Editing a nanobody against nuclear mitotic apparatus protein 1

The target is nuclear mitotic apparatus protein 1: MTIHATRGAALLSWVNSLHVADPVEAILQLQDCSIFIKIIDRIHGTEEGQQILQQPVPERLDFVCSFLQKNRKHPSSPECLVSAQKVLEGSELELAKMTMLLLYHSTVSSKSPRDWEQFEYKIQAELAVILKFVLDHEDGLNLNEDLENFLQKAQGRVGAQENCVVK

The starting nanobody is: QVQLQESGGGLVQAGGSLRLSCVASGRNISDYAHVWFRQAPGKERKFVAAIISGLTIYAESVKGRFTISRDNAKNTVHLQMNSLKPEDTAVYYCHSVDSRNGEEYWGKGTQVTVSS

All structures and effects described here come from comparing computed predictions, and none has been measured.

The first variant, V97Q, is predicted to weaken binding. Val97 (numbering runs sequentially along each chain) lies in the nanobody's CDR3 and rests against Val129 on a target helix. Glutamine keeps that contact, but its polar amide is probably a poorer partner for a hydrocarbon side chain. The starting design remains the current lead.

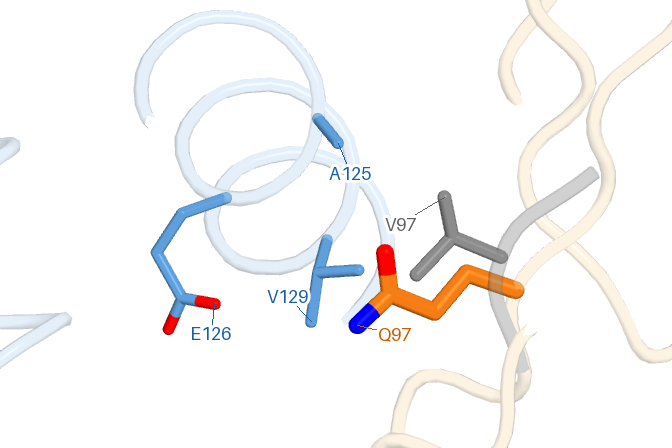
V97Q beside target Ala125, Glu126 and Val129, with the old side chain in gray, the new one in orange and the target's residues in blue. The close-ups each come from a single predicted structure, whose polar contacts are dashed; the description keeps to bonds found in a majority of the models.

With S53R+S99P+E103D, predicted affinity is lower. In the binder's CDR2, Ser53 hydrogen-bonds to target Lys132 and Asp136. Arginine trades these bonds for a salt bridge to Asp136, bringing a positive charge near the lysine. In CDR3, Pro99 touches target Lys132 as serine did, and Asp103 gains a salt bridge to target Arg157. The new ion pairs evidently do not offset the costs, which cannot be assigned to one edit.

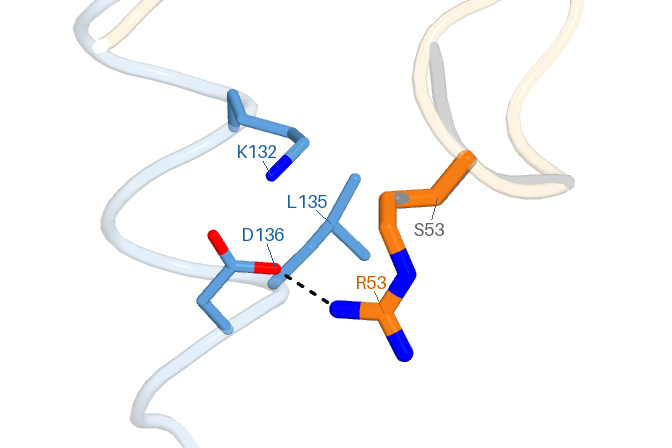
S53R with target Lys132, Leu135 and Asp136.

S53V+A59I is predicted to weaken binding greatly. Binder Val53 still lies against target Lys132 and Leu135, but has no hydroxyl to bond with Lys132 or Asp136. Ile59, also in CDR2, puts more bulk against target Glu117, where alanine sat, and the pose shifts. Lost hydrogen bonding and crowding are both plausible causes.

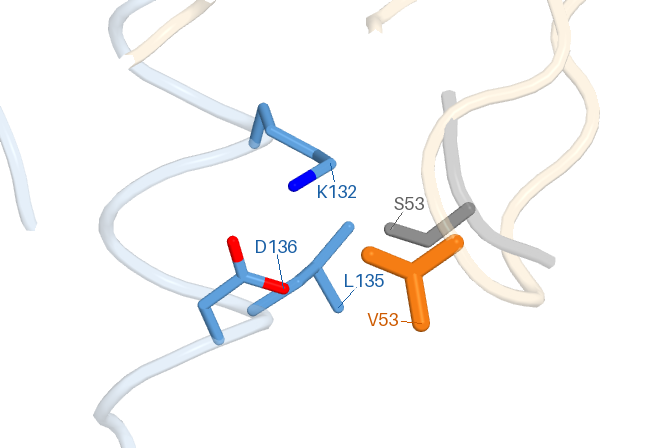
S53V with target Lys132, Leu135 and Asp136.

D31E+S53F+E103A also gives far lower predicted affinity. No reliable bound arrangement emerges, so only the old contacts offer clues. Binder Asp31 in CDR1 and Glu103 in CDR3 only graze the target, whereas Ser53 is hydrogen-bonded to it. A large nonpolar ring at 53 is therefore the main suspect, though it is not tested alone.

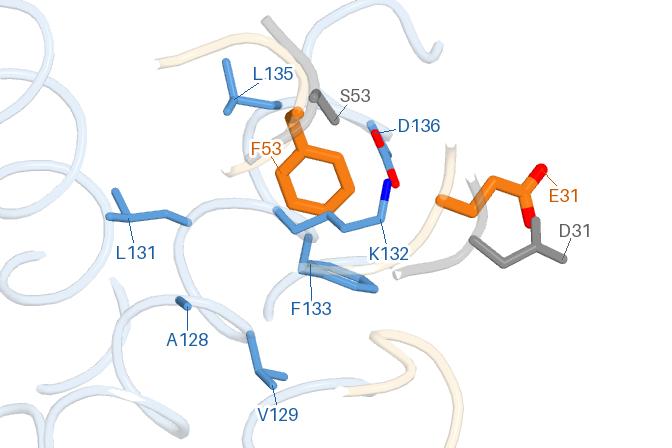
S53F and D31E laid onto the earlier design's pose, near target residues including Ala128, Lys132, Leu135 and Asp136.

For A59H+V97L+N101I, the predicted loss of affinity is large. The model again cannot place the nanobody with confidence. Two edits enlarge binder residues that already touch the target, Ala59 at Glu117 and Val97 at Val129, while the third replaces the peripheral Asn101 of CDR3. Crowding is possible, but there are no dependable new contacts to confirm it.

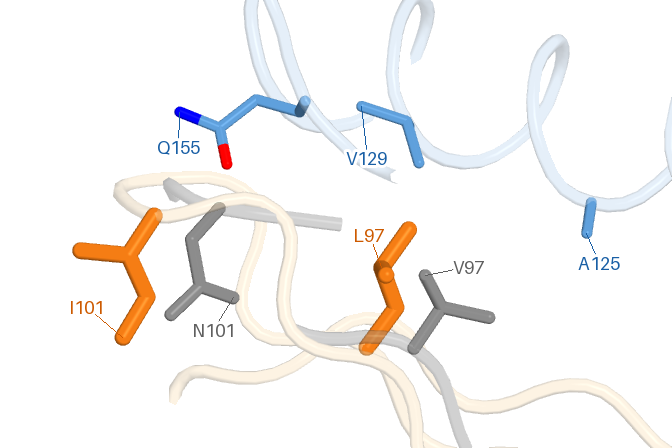
V97L and N101I with target Ala125, Val129 and Gln155.

I52A+I57L+S99T is predicted to weaken binding sharply. In the current lead's CDR2, Ile52 covers target Ala128, Leu131, Lys132 and Leu135, and Ile57 meets target Thr107 and Trp116. Binder Ser99 touches target Lys132. Reshaping all three together may disturb too much of the fit, but the variant's placement is too uncertain to tell which edit matters.

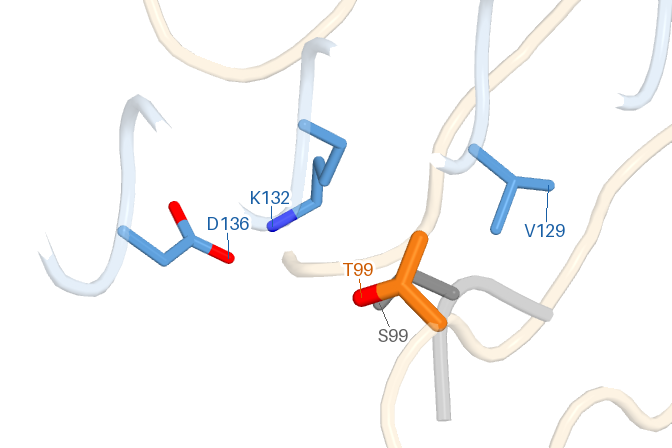
S99T with target Val129, Lys132 and Asp136.

The single edit G102D is predicted to strengthen binding. Gly102 in CDR3 only brushes target Arg157, whereas aspartate forms a salt bridge with target Arg7. Pairing with this previously unused positive charge probably explains the gain, even though binder Phe37 loses contact with target Gln124 and binder Ser99 leaves target Lys132. This variant becomes the current lead.

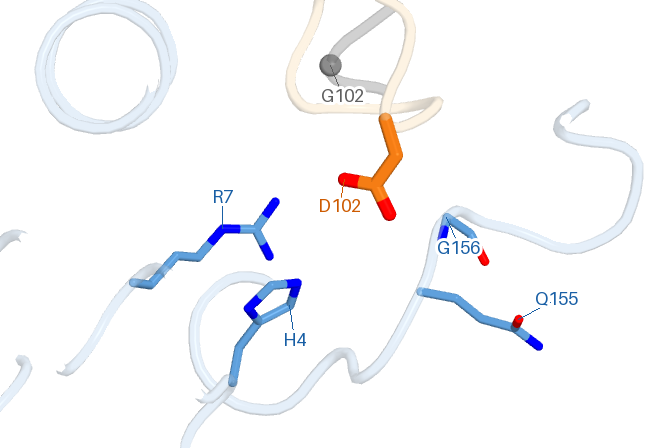
G102D with target His4, Arg7, Gln155 and Gly156.

Adding Y32L+S53T+S99T lowers predicted affinity. Binder position 32, in CDR1, hardly reaches target Lys132 with either side chain, and Thr53 keeps serine's hydrogen bond to target Asp136. As the pose shifts, Thr99 gives up serine's backbone bond to target Arg7 and its contact with Phe150, and lies against Val129 and Lys132. Those losses may matter, as may removing a tyrosine that could support its own loop.

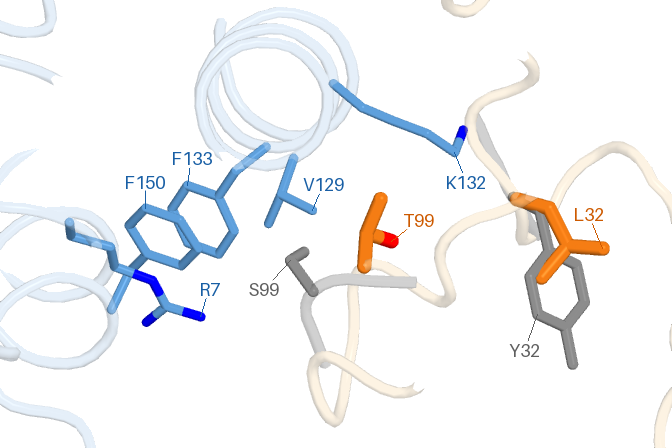
S99T and Y32L with target Arg7, Val129, Lys132, Phe133 and Phe150.

Y58I+V97F is predicted to bind more weakly than the current lead. Position 58 in CDR2 stays at the fringe, near target Arg114, and binder Phe97 takes over valine's contact with target Val129. Framework contacts appear with target Tyr121 and Glu117, so the contacts do not explain the decline. Still, no replacement tried at 97 has improved on valine.

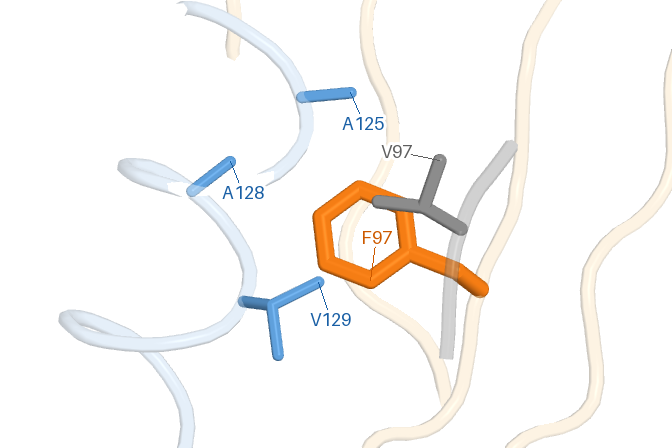
V97F with target Ala125, Ala128 and Val129.

I52A+S53T+S99T raises predicted affinity, and becomes the current lead. Binder Ala52 retains target Leu131 and Lys132 while releasing Ala128 and Leu135. The pose shifts, bringing binder Ala33 onto target Val129 and binder Leu55 onto target Leu131. Thr53 preserves the hydrogen bond to target Asp136, and Thr99 keeps the backbone bond to target Arg7.

The same two threonines lowered predicted affinity alongside Y32L, so the difference lies in shrinking Ile52, keeping Tyr32, or both. A smaller residue at 52 may let its neighbors settle against the target helix. I52A and S99T were also part of an earlier large predicted loss, which shows how much an edit's surroundings can matter.

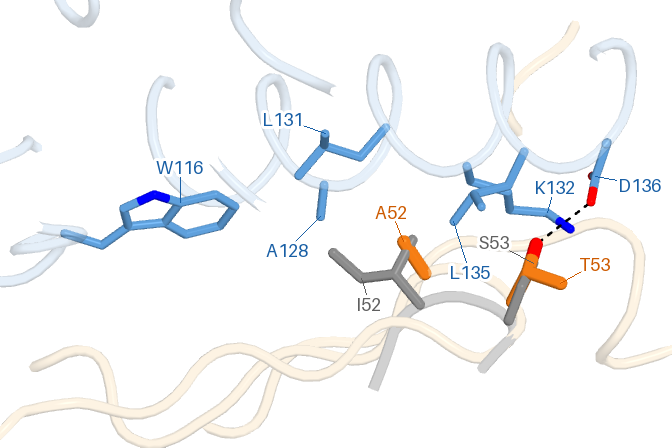
I52A and S53T with target Trp116, Ala128, Leu131, Lys132, Leu135 and Asp136.

N101T on its own is predicted to weaken binding. Binder Asn101 has no consistent partner on the target, and threonine only skims target Lys153. Binder Thr53 even gains a hydrogen bond to target Lys132. The contacts leave the loss unexplained, and the edit is not kept.

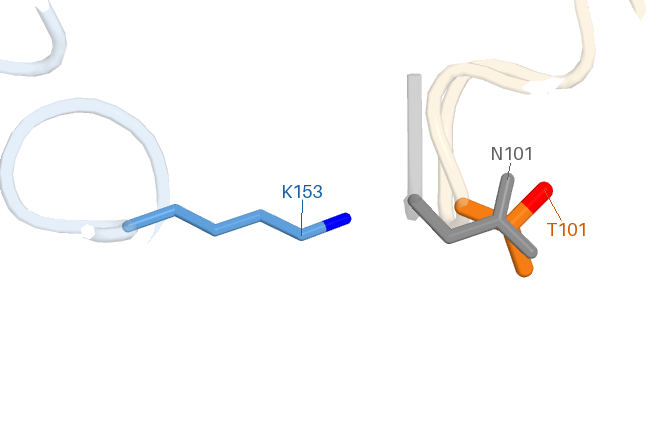
N101T with target Lys153.

Predicted affinity falls steeply with V35I+L55N. Leu55 in CDR2 fills a largely nonpolar patch formed by target Thr107, Val108, Leu131 and Leu135, and asparagine holds on to only Leu135. Binder Ile35 reaches target Ala125 and Ala128 more fully than valine did, and the pose shifts. Placing an amide on the hydrophobic patch is the likelier cause, although the added bulk at 35 could contribute.

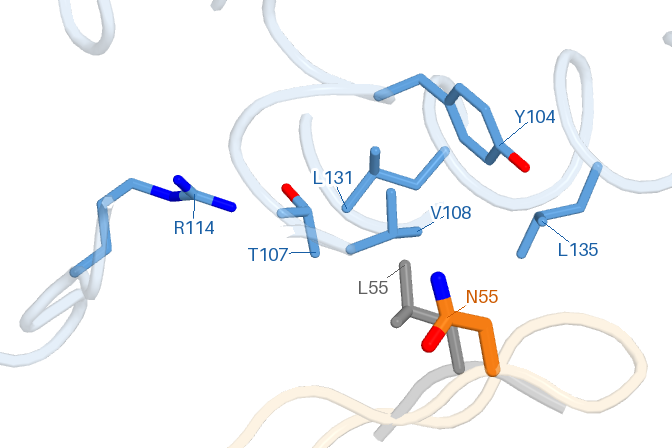
L55N with target residues including Thr107, Val108, Leu131 and Leu135.

D98S+N101T is predicted to strengthen binding, and both edits pass into the current lead. Neither CDR3 position makes much contact: Ser98 just reaches target Val129, and Thr101 has no stable partner. Binder Thr53 gains its hydrogen bond to target Lys132, but it also did so with N101T alone, when predicted affinity fell. The comparison points to D98S as the helpful edit, at least alongside Thr101. Removing the charge may change how the loop sits, though the contacts do not establish this.

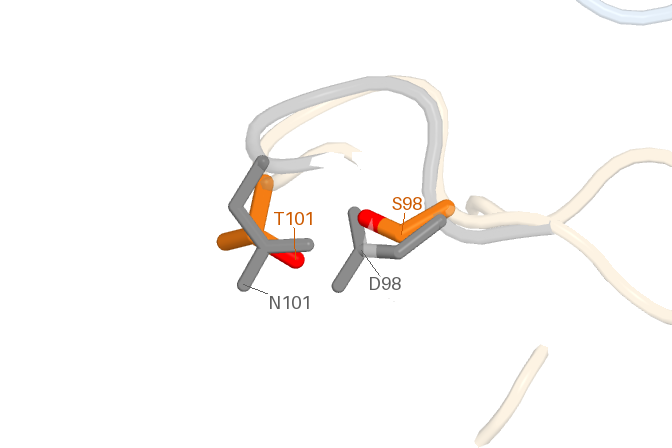
D98S and N101T, with no target residue close enough to be drawn.

D31Y leaves predicted affinity essentially unchanged. The pose shifts, but tyrosine, like aspartate, makes only glancing contact with target Lys132. This CDR1 position seems too peripheral for the ring to add anything useful, and the current lead keeps Asp31.

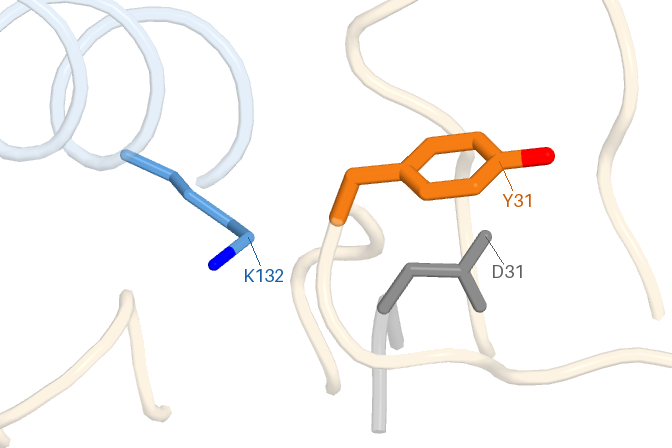
D31Y with target Lys132.

With D31S+D102N, binding is predicted to be weaker. Binder Ser31 remains marginal to target Lys132. In the current lead, Asp102 now hydrogen-bonds to target His4, and asparagine bonds to both His4 and Arg7 but carries no charge. Since losing the charge at 31 made little difference with tyrosine, the likelier cost is neutralizing 102 near the positive target Arg7.

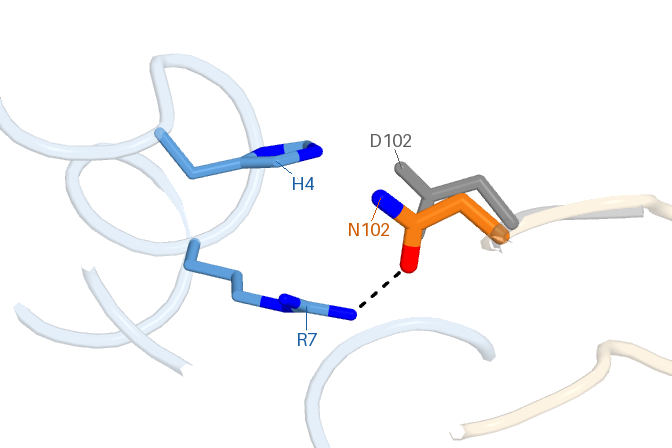
D102N with target His4 and Arg7.

I57R brings a large drop in predicted affinity. Binder Ile57 sits against target Trp116. Arginine keeps that contact, reaches target Thr107, and hydrogen-bonds to target Ser112 and the backbone of Arg114. These additions apparently cannot pay for putting a long, charged side chain in a nonpolar spot next to a target arginine. A richer set of contacts need not mean a better fit.

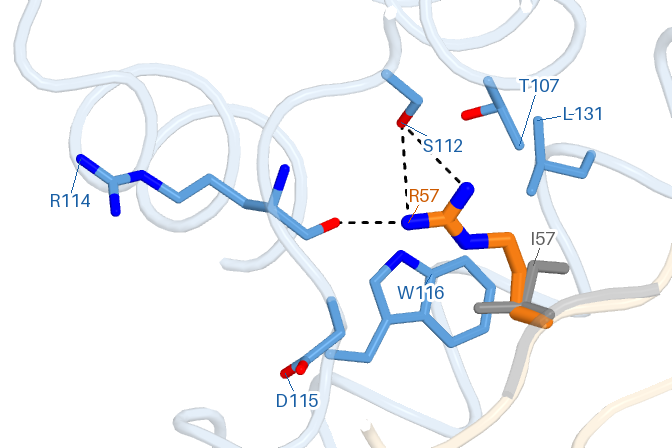
I57R with target residues including Thr107, Ser112, Arg114 and Trp116.

Y32K is predicted to weaken binding. Neither side chain at this binder position does more than graze target Lys132, so direct contacts say little. Lysine may repel that charge, but the earlier variant with neutral Leu32 also had lower predicted affinity. A role for tyrosine in supporting CDR1 would fit both results.

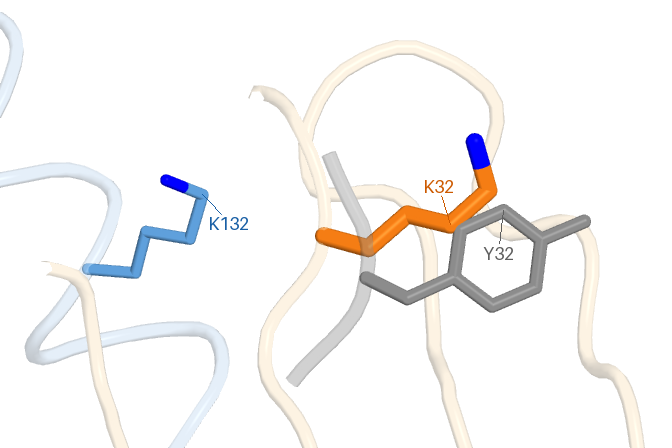
Y32K with target Lys132.

For S30Q+A59H, predicted affinity is far lower. Binder residue 30, in CDR1, bonds to target Lys132 through its backbone, and glutamine preserves this. Binder His59 lies against target Glu117, as alanine did. The contacts show no clear cause, but every variant that enlarges residue 59 has a large predicted loss. This suggests limited room there, although none changes that position alone.

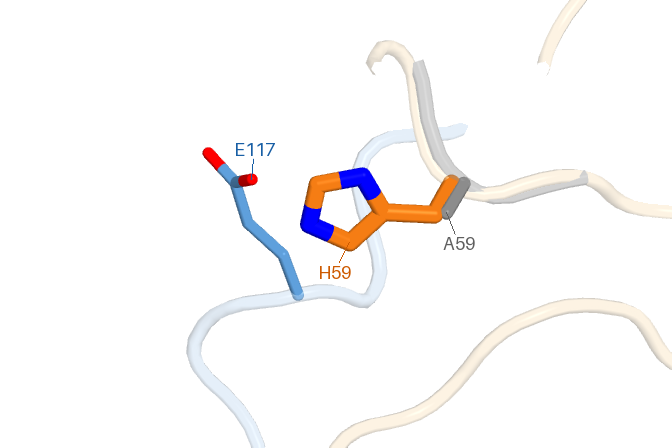
A59H with target Glu117.

The best design overall carries I52A+S53T+D98S+S99T+N101T+G102D. Its predicted affinity is far higher than that of the starting nanobody, and its interface is modelled with confidence.

Its sequence is: QVQLQESGGGLVQAGGSLRLSCVASGRNISDYAHVWFRQAPGKERKFVAAIATGLTIYAESVKGRFTISRDNAKNTVHLQMNSLKPEDTAVYYCHSVSTRTDEEYWGKGTQVTVSS

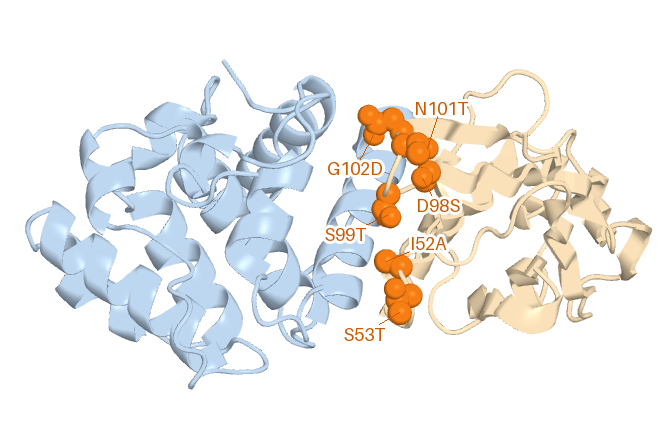
The whole final complex, with the target in pale blue, the binder in pale orange and the side chains that differ from the start as orange spheres.

Against this target, the predictions favor a binder that covers the helical surface from Tyr121 to Asp136 with closely fitting side chains. On the nonpolar parts, they favor binder Leu55 against target Thr107, Val108, Leu131 and Leu135, binder Ile57 against target Trp116, and binder Val97 against target Val129. Alanine suits binder position 59 and, together with Thr53 and Thr99, position 52. The framework contributes through residues that were never edited: Phe37 and Trp106 meet target Tyr121, Phe47 meets target Trp116 and Gln124, and Glu60 and Ser61 hydrogen-bond to target Glu117.

For the polar contacts, the predictions favor a small hydroxyl side chain at binder position 53, facing target Lys132 and Asp136, and a negative charge at 102, near target His4 and Arg7. They also favor keeping binder Tyr32 and pairing Ser98 with Thr101, although these residues have little direct contact with the target.

The predictions disfavor polar or charged replacements at binder positions 55, 57 and 97, extra bulk at 59 or 97, loss of the hydroxyl at 53, and loss of the charge at 102. Of these, only the polar replacements at 57 and 97 are tested as single edits, so the rest are inferences from combinations.